The starting design was a 116-residue nanobody (VHH) set against a dirigent protein from Zea mays, with all three CDRs meeting a surface of strands and loops. The structures and binding effects described here were all computed, not measured.

Target sequence: MAFYYAIALLGMLAVFSSGGNALDDNMLKTTVYIQQLPYQNQRGVAEGTAVISWYIKDGPGASANTIGHAEGLVILTDIARSSWLITTDLVFDGGSLAGSSLQVMGQHESSGQWSIMGGTGQFTMARGVIEYKTIQQDSSSRTFEICIYAYYTPMNGWKAGLALGDTGSKP

Starting design, numbered sequentially: QVQLVESGGGLVQPGGRLRLSCAASGFEFSRLVMQWYRQSPGTERELVAAIGPSGRRTDYGDSVKGRFTISRDNAKTTVYLEMNSLKPEDTATYYCSATYAGWTYWGRGTQVTVSS

Predicted complex (target, then binder):
């Protein structure tokens, strides 16, 4: 029987249940929509690279509000597999989120997942995953449904720690 | 909207040759990755050849290396597949494909039959 597993498991549970010096994380689970626009701002862009500036919308329809924009690159990595890497900022425009961003990377296909690699503004220390899928496409645009699953810790939630070069004399 | 129209298919004897063309419209052709796929009944589509936007890079399926050549003419917005030393195993519907930054478009296909 796994007696040492039971002891290690109890230690893990005690750490999580204590809630001591752990970071205070906010959770975000939400759905937004990215309107992919081809052909914009491509003059002088290197072969196999697309510069993107797409709208983030609060709904899938034409009357939906723009709540931010996705800015970044989509880069051809393999012509045989038609592999394209996306790296983009999701920048939000409104309210308490104004100017906050999520940094995102992954494969750009009709559907899949992107990793949340970081964040700025209200999304400091963001990490998580995006599930995306194409819900409509026409000759001039494609709309992705974007389900965001993230944890983040705003700057005002940071606790004091070791300074750079400090040996850590906490009592 | 991107439209892809294949042509040049037909019946040919083993050892023969054919040239397939795919005319593209509705997008800046020089930014597209172009591919040829083929599919026989009861099988999945398989990559035959791929060519990068400028035409500098190409890739081929193992079964066609040395026999098939992909090329493109960006001024005519057309991609070609030169098929030599054709075998009965090359019998399939051949599809042109275009991709750009996560967009993929397919043609309707053209039939190639290699038979005595």
């Amino acid at each position: 029987m796994a007696f040492y597993y039971a002891i290690a498991l109890l230690g893990m549970l005690a750490v999580f249940s204590s809630g001591g010096n752990a970071l205070d994380d906010n959770m975000l689970k939400t759905t937004v929509y990215i309107q992919q626009l081809p052909y914009q701002n491509q003059r002088g862009v290197a072969e196999g690279t697309a510069v993107i500036s797409w709208y983030i919308k609060d709904g899938p329809g034409a009357s939906a509000n723009t709540i931010g924009h996705a800015e970044g690159l989509v880069i051809l990595t393999d012509i045989a597999r038609s592999s394209w890497l996306i790296t983009t900022d999701l920048v939000f425009d409104g309210g308490s989120l104004a100017g906050s961003s999520l940094q995102v990377m992954g494969q750009h296909e009709s559907s899949g997942q992107w990793s949340i690699m970081g964040g700025t503004g209200q999304f400091t220390m963001a990490r998580g995953v995006i599930e995306y899928k194409t819900i409509q496409q026409d000759s001039s645009s494609r709309t992705f449904e974007i389900c965001i699953y993230a944890y983040y810790t705003p700057m005002n939630g940071w606790k004091a720690g070791l300074a750079l070069g400090d040996t850590g004399s906490k009592p | 909207q991107v439209q892809l129209v294949e042509s040049g298919g037909g019946l040919v004897q083993p050892g023969g040759r054919l040239r397939l063309s795919c005319a593209a419209s509705g997008f800046e052709f020089s930014r597209l990755v172009m591919q040829w796929y083929r599919q026989s009944p009861g099988t999945e589509r398989e990559l035959v050849a791929a060519i990068g936007p400028s035409g500098r890079r190409t890739d081929y399926g193992d079964s066609v290396k040395g026999r098939f050549t992909i090329s493109r003419d960006n001024a005519k917005t057309t991609v070609y597949l030169e098929m030599n030393s054709l075998k009965p195993e090359d019998t399939a519907t051949y599809y042109c494909s275009a991709t750009y930054a996560g967009w993929t478009y397919w043609g309707r296909g053209t039939q190639v039959t290699v038979s005595s």

CDR3 lay against target Q36, P38, A50, V74, S82, W84 and S140 to R142. CDR1 reached target Y39, Q42, L76, I79 and A80, while CDR2 hydrogen-bonded to target E47 and rested on I79 and A80. Each step was compared with the baseline, the best design up to that point.

The first step was G26→M/A50→Q. In the binder, G26 of CDR1 had no stable contact, and A50 of CDR2 packed against target I79. Predicted affinity was far lower than the baseline's, and both substitutions were dropped. No reliable pose emerged. Glutamine may have crowded I79, but the loss of a flexible glycine could also have contributed.

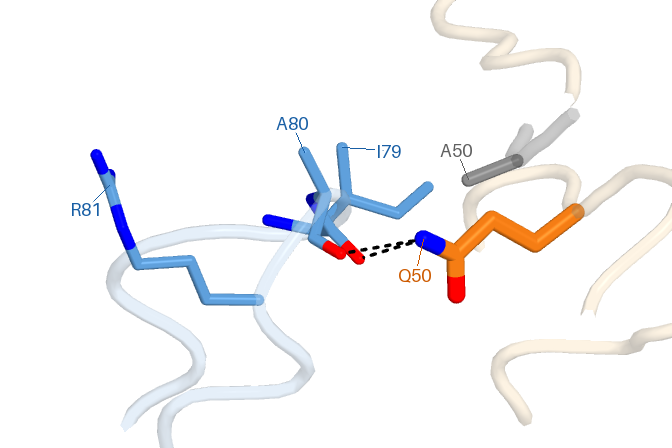
A50→Q near target I79, A80 and R81, with the old side chain gray, the new one orange and target residues blue. Throughout, dashed lines are the polar contacts of just the one model drawn; a bond that most other predictions lack is treated as absent in the text.

T99→N/A101→L changed CDR3, where T99 rested on target S82, and A101 touched target V74 and W84 and bonded through its backbone to Q36. The pair was predicted to benefit binding and became the baseline. N99 added a hydrogen bond to target W84, and L101 added contact with target A50. Leucine probably filled this hydrophobic patch more fully, although the gain belonged to the pair.

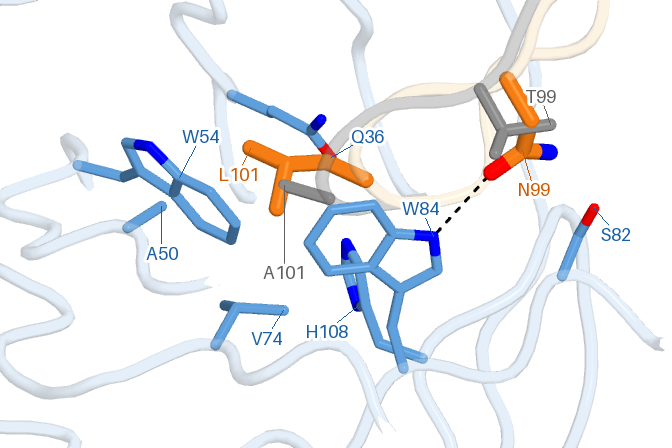
T99→N/A101→L with target Q36, A50, V74, S82 and W84.

P53→L/G102→L replaced a CDR2 proline lying on target E47 and L76 and a CDR3 glycine whose backbone bonded to target R142. The complex was predicted to form less readily, and the baseline stood. L53 kept the proline's partners, and L102 reached target W84, H108 and E109, but the bond to R142 and the bond from N99 to target W84 were lost. Despite new contacts from Y100 and W103, the added bulk may have unsettled CDR3.

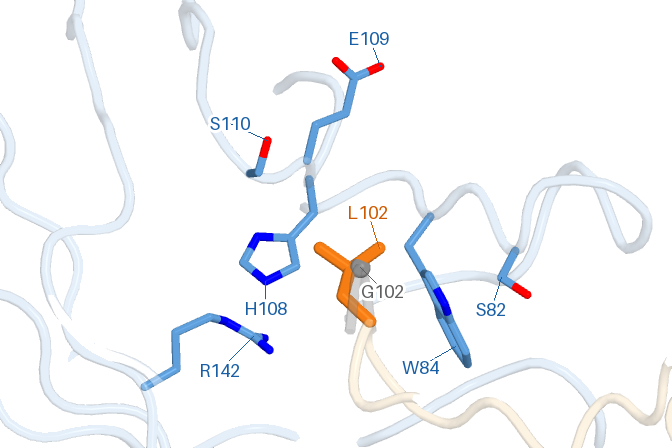
G102→L with target W84, H108, E109 and R142.

Y100→R exchanged a CDR3 aromatic ring that lay against target W84. It weakened predicted binding and was discarded. Arginine only grazed target P38 and R142, so it probably gave up ring packing while bringing a positive charge near another.

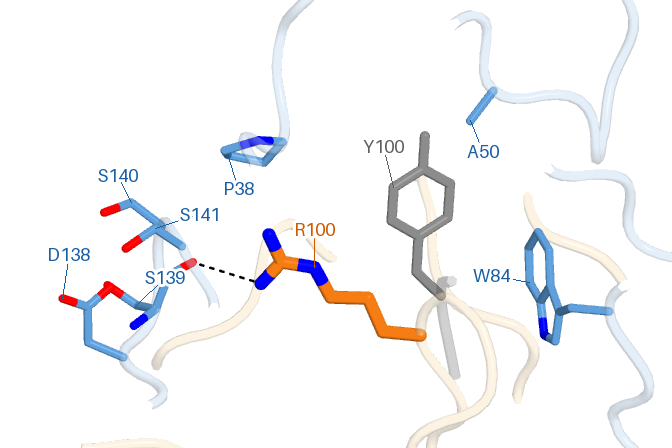
Y100→R with target P38, A50 and W84.

E28→Y/Y100→E altered the same tyrosine along with a CDR1 glutamate that brushed target Y39. Predicted affinity was similar to that of the baseline, which was retained. Y28 found no lasting partner, while E100 moved against target Y39. Binder R31 gained a bond to the Y39 backbone, and G102 lost its bond to target R142. These changes may have offset each other, so an aromatic residue at 100 did not appear indispensable.

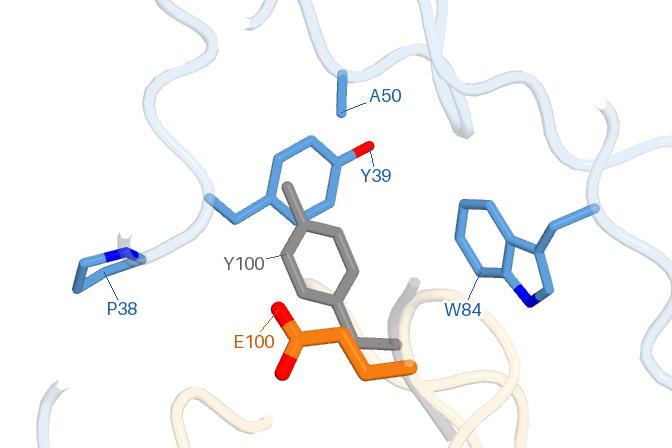
Y100→E with target P38, Y39, A50 and W84.

P53→R, made alone, replaced the proline beside target E47 and L76. It was predicted to be very harmful to binding and was rejected. The model gave no dependable pose. Although an acidic partner was close by, the site may have needed the compact shape or backbone restraint of proline.

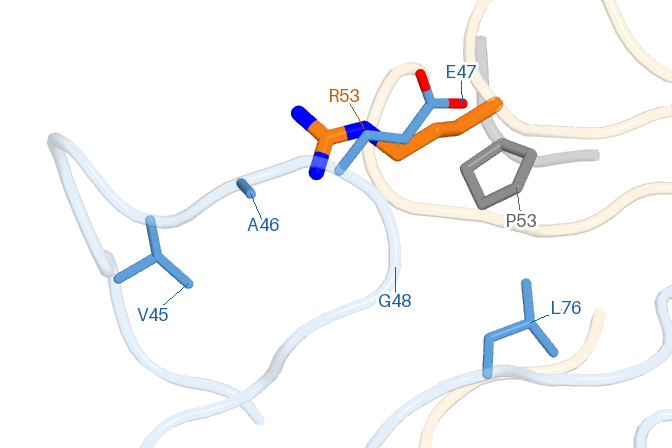
P53→R with target E47, G48 and L76.

L101→R substituted the leucine seated among target A50, V74 and W84. The complex was expected to form far less readily, and leucine stayed. The variant could not be placed with confidence, plausibly because burying a charge among nonpolar side chains is costly.

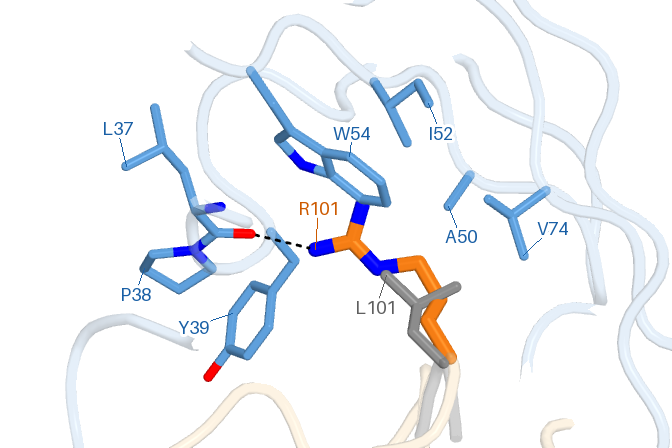
L101→R with target P38, A50, W54 and V74.

G102→Q added a polar side chain where the backbone bonded to target R142. It left predicted binding about unchanged and was not adopted. Q102 kept that bond and touched target E109, and W103 gained a bond to the backbone of target D138. The position evidently had room, but the contacts did not explain the lack of gain.

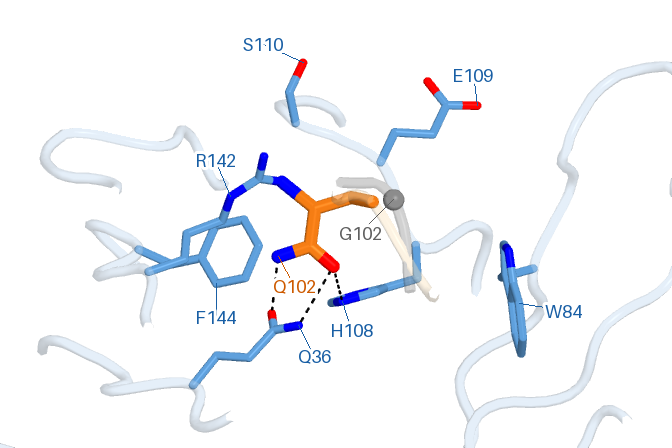
G102→Q with target H108, E109 and R142.

P53→K/Y100→V removed both the proline on target E47 and L76 and the tyrosine on target W84. Predicted affinity fell far below the baseline's, and neither was kept. There was no credible pose to inspect. The result echoed arginine at 53, although valine at 100 may have shared responsibility.

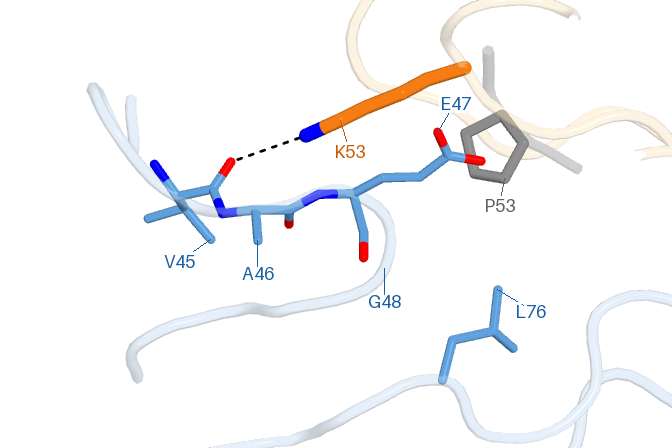
P53→K with target E47, G48 and L76.

L101→S put a small polar residue in place of the leucine touching target A50, V74 and W84. This was predicted to harm binding and was set aside. S101 hydrogen-bonded to target H108 and, through its backbone, to R142, but the leucine's packing was gone. The new bonds apparently could not compensate for an underfilled hydrophobic patch.

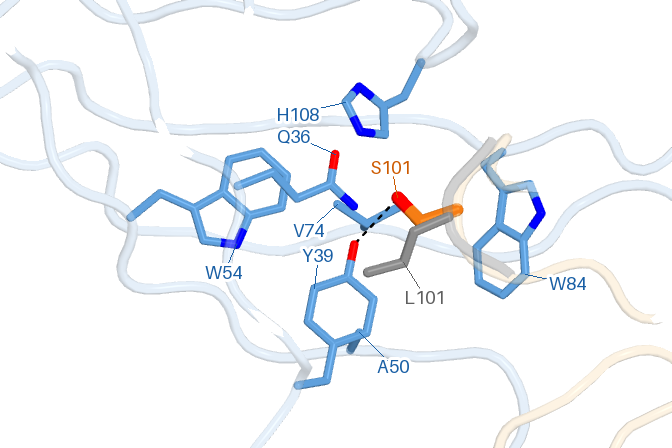
L101→S with target A50, V74, W84 and H108.

D59→E/N99→K lengthened a CDR2 residue on target I79 and A80 and replaced the asparagine that touched target S82 and bonded to W84. The modelled complex formed less readily, so the baseline was unchanged. E59 kept the same partners and K99 still met S82, but the bond to W84 disappeared, as did one from binder Q35 to S82. Those losses were a likely cause, though neither substitution was tested alone.

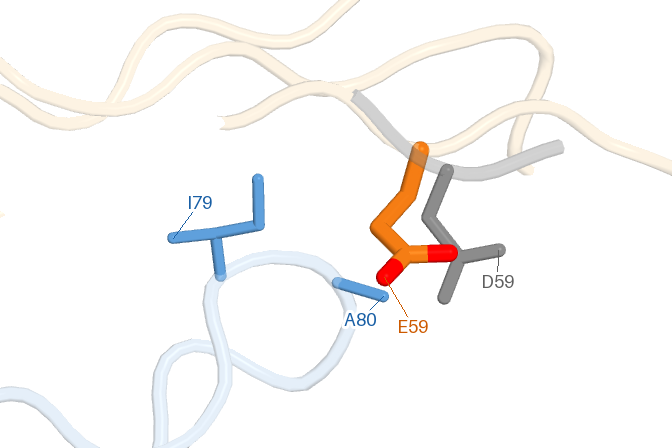
D59→E with target I79 and A80.

S54→G removed a CDR2 side chain from a residue that bonded to target E47 through both its hydroxyl and its backbone. It strengthened predicted binding and was carried forward. Only the backbone bond remained, and P53 lost its contact with E47, so the contacts did not account for the gain. Glycine may have let the turn adopt a less strained conformation.

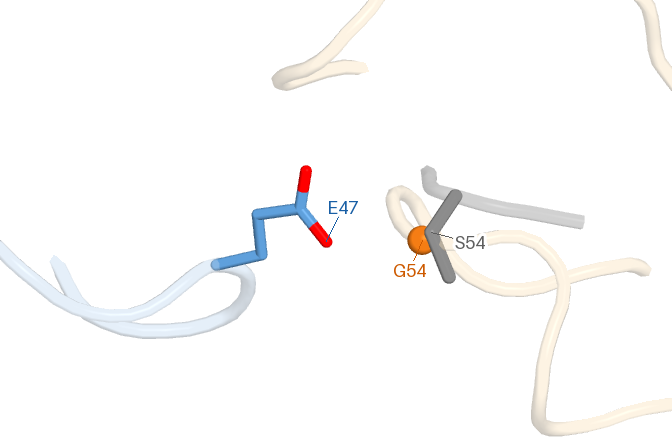
S54→G with target E47.

L32→Y/V33→L enlarged two CDR1 residues: L32 had no consistent partner, and V33 rested on target L76 and I79. Predicted affinity was higher, and this design became the baseline. Y32 packed against target Y39 and hydrogen-bonded to it, while L33 extended its contacts to target S82. Binder E28 also settled on Y39, R57 bonded to the backbone of target L76, and Y100 reached target A50. Closer packing at both sites probably helped, in unknown proportions.

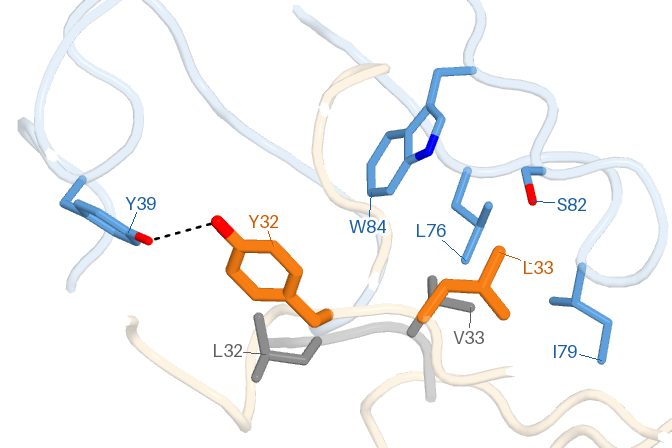
L32→Y/V33→L with target Y39, L76, I79 and S82.

L33→F enlarged the residue on target L76, I79 and S82 once more. The predicted effect on binding was severely harmful, and leucine was retained. F33 touched more of the target, including E47, G48 and W84, but binder Q35 lost its bonds to the backbone of target I79 and A80, and R31 lost its packing on target Q42. The ring seemed too large, displacing its neighbors from their partners.

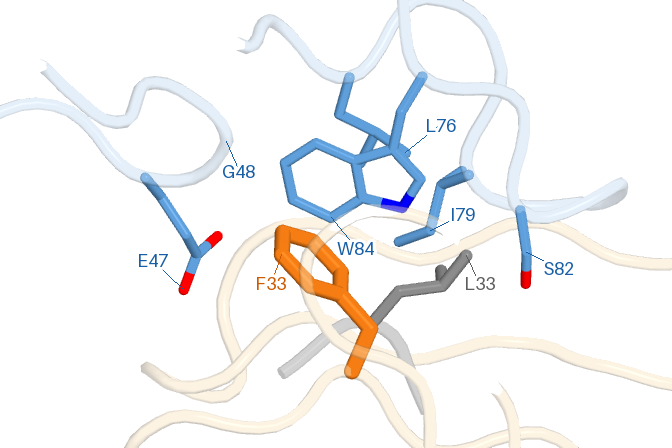
L33→F with target E47, G48, L76, I79 and W84.

G52→F/Y100→A changed a CDR2 glycine that skimmed target I79 and the tyrosine, which by then lay against target P38, Y39, A50 and W84 and bonded to the P38 backbone. The complex was predicted to form much less readily, and the pair was dropped. No trustworthy pose was found. Crowding at 52, a cavity at 100, or both could have been responsible.

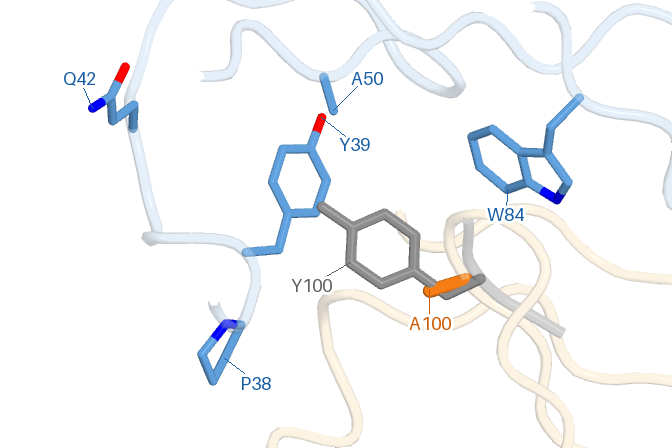
Y100→A with target P38, Y39, A50 and W84.

I51→L swapped isomers at a CDR2 position in marginal contact with target I79. It left predicted binding essentially unchanged and was not kept. Leucine was just as peripheral, consistent with a side chain that contributed little to the interface.

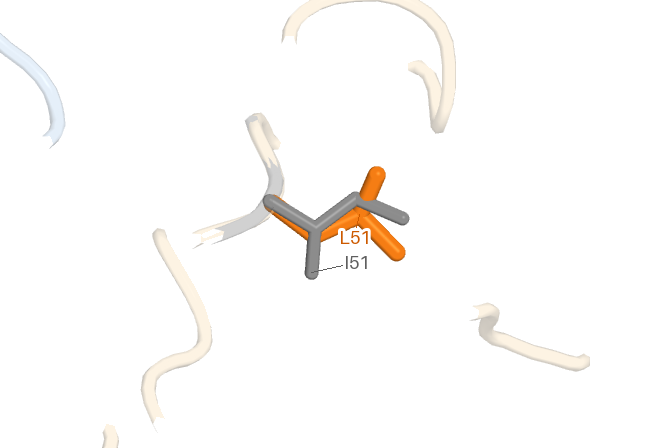
I51→L, with no target residue near enough to be drawn.

Q35→E/L101→W altered two well-connected residues. Q35 bonded to target S82 and the backbone of I79 and A80, while L101 now sat among target P38, A50, W54, V74 and W84, with backbone bonds to H108 and R142. Predicted affinity was similar, and the baseline remained. E35 kept only the S82 bond, as expected of a side chain unable to donate hydrogen bonds to backbone carbonyls. W101 lost the H108 bond but added packing on H108 and R142, and G102 bonded to target Q137. Tryptophan therefore seemed to fit, and may have balanced a loss at 35.

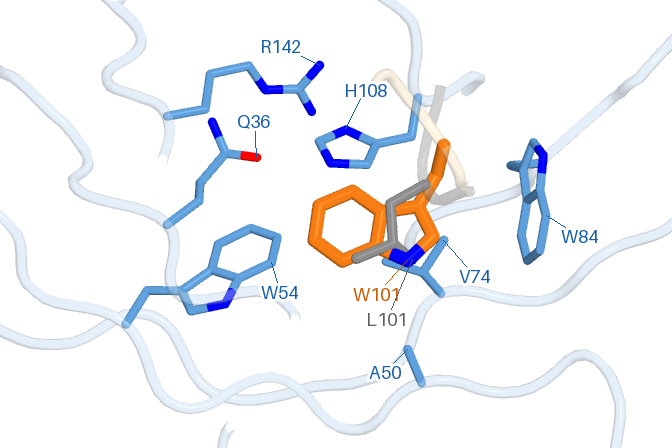
L101→W with target A50, W54, V74, W84, H108 and R142.

G102→A added a methyl group to a residue that, in this baseline, only loosely approached target W84, H108, E109, S110 and R142. It was predicted to benefit binding and was accepted. A102 packed on target E109 and made the backbone bond to R142. Glutamine had made the same contacts in an earlier baseline without a gain, so alanine may have helped by steadying the loop with little added bulk.

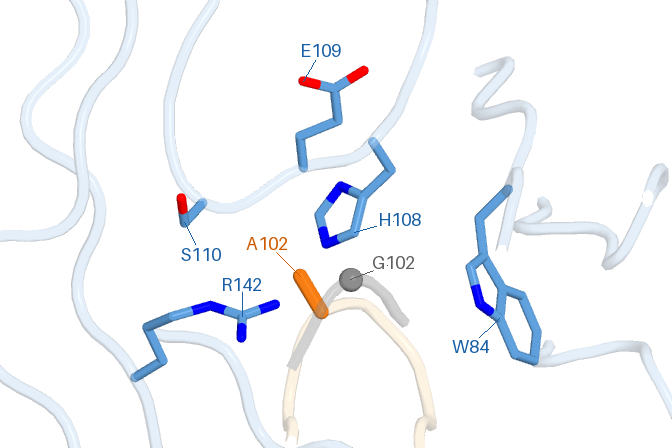
G102→A with target W84, H108, E109 and R142.

The best design overall carried L32→Y/V33→L/S54→G/T99→N/A101→L/G102→A. It had a confidently modelled interface and was predicted to bind far better than the starting design.

Final design: QVQLVESGGGLVQPGGRLRLSCAASGFEFSRYLMQWYRQSPGTERELVAAIGPGGRRTDYGDSVKGRFTISRDNAKTTVYLEMNSLKPEDTATYYCSANYLAWTYWGRGTQVTVSS

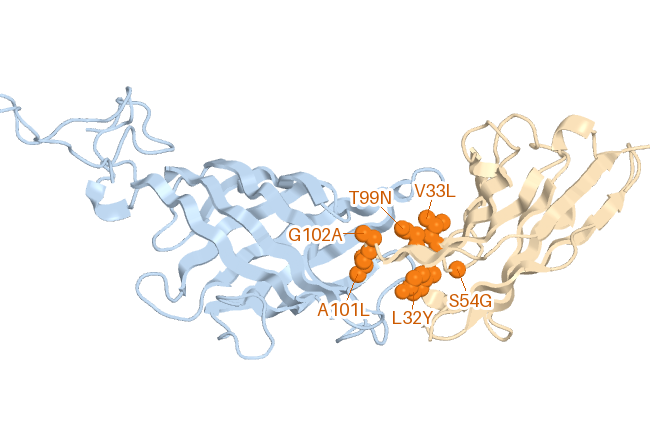
The whole final complex, with the target pale blue, the binder pale orange and side chains that differ from the start shown as orange spheres.

Taken together, the predictions favored a sizeable hydrophobic residue at binder position 101, filling the patch formed by target P38, A50, W54, V74 and W84. Leucine served well, and tryptophan was tolerated alongside another substitution. Around it they favored asparagine at 99 bonding to target W84, tyrosine at 100 against target P38 and Y39, and alanine at 102 with its backbone bonded to target R142. W103, never varied, lay against target P38, Q137, S141 and R142.

In CDR1, the favored design placed tyrosine at 32 against target Y39, a medium aliphatic side chain at 33 on target L76 and I79, and glutamine at 35 bonding to the backbone of target I79 and A80. In CDR2, it kept proline at 53 beside glycine at 54, whose backbone held target E47.

The predictions disfavored arginine or serine at 101, arginine at 100, phenylalanine at 33 and every tested replacement of P53. Larger residues at 50 and 52 and leucine at 102 also fared poorly, though only in pairs. Additional contacts were no guarantee of better predicted binding, particularly when they came at the cost of existing hydrogen bonds or hydrophobic packing.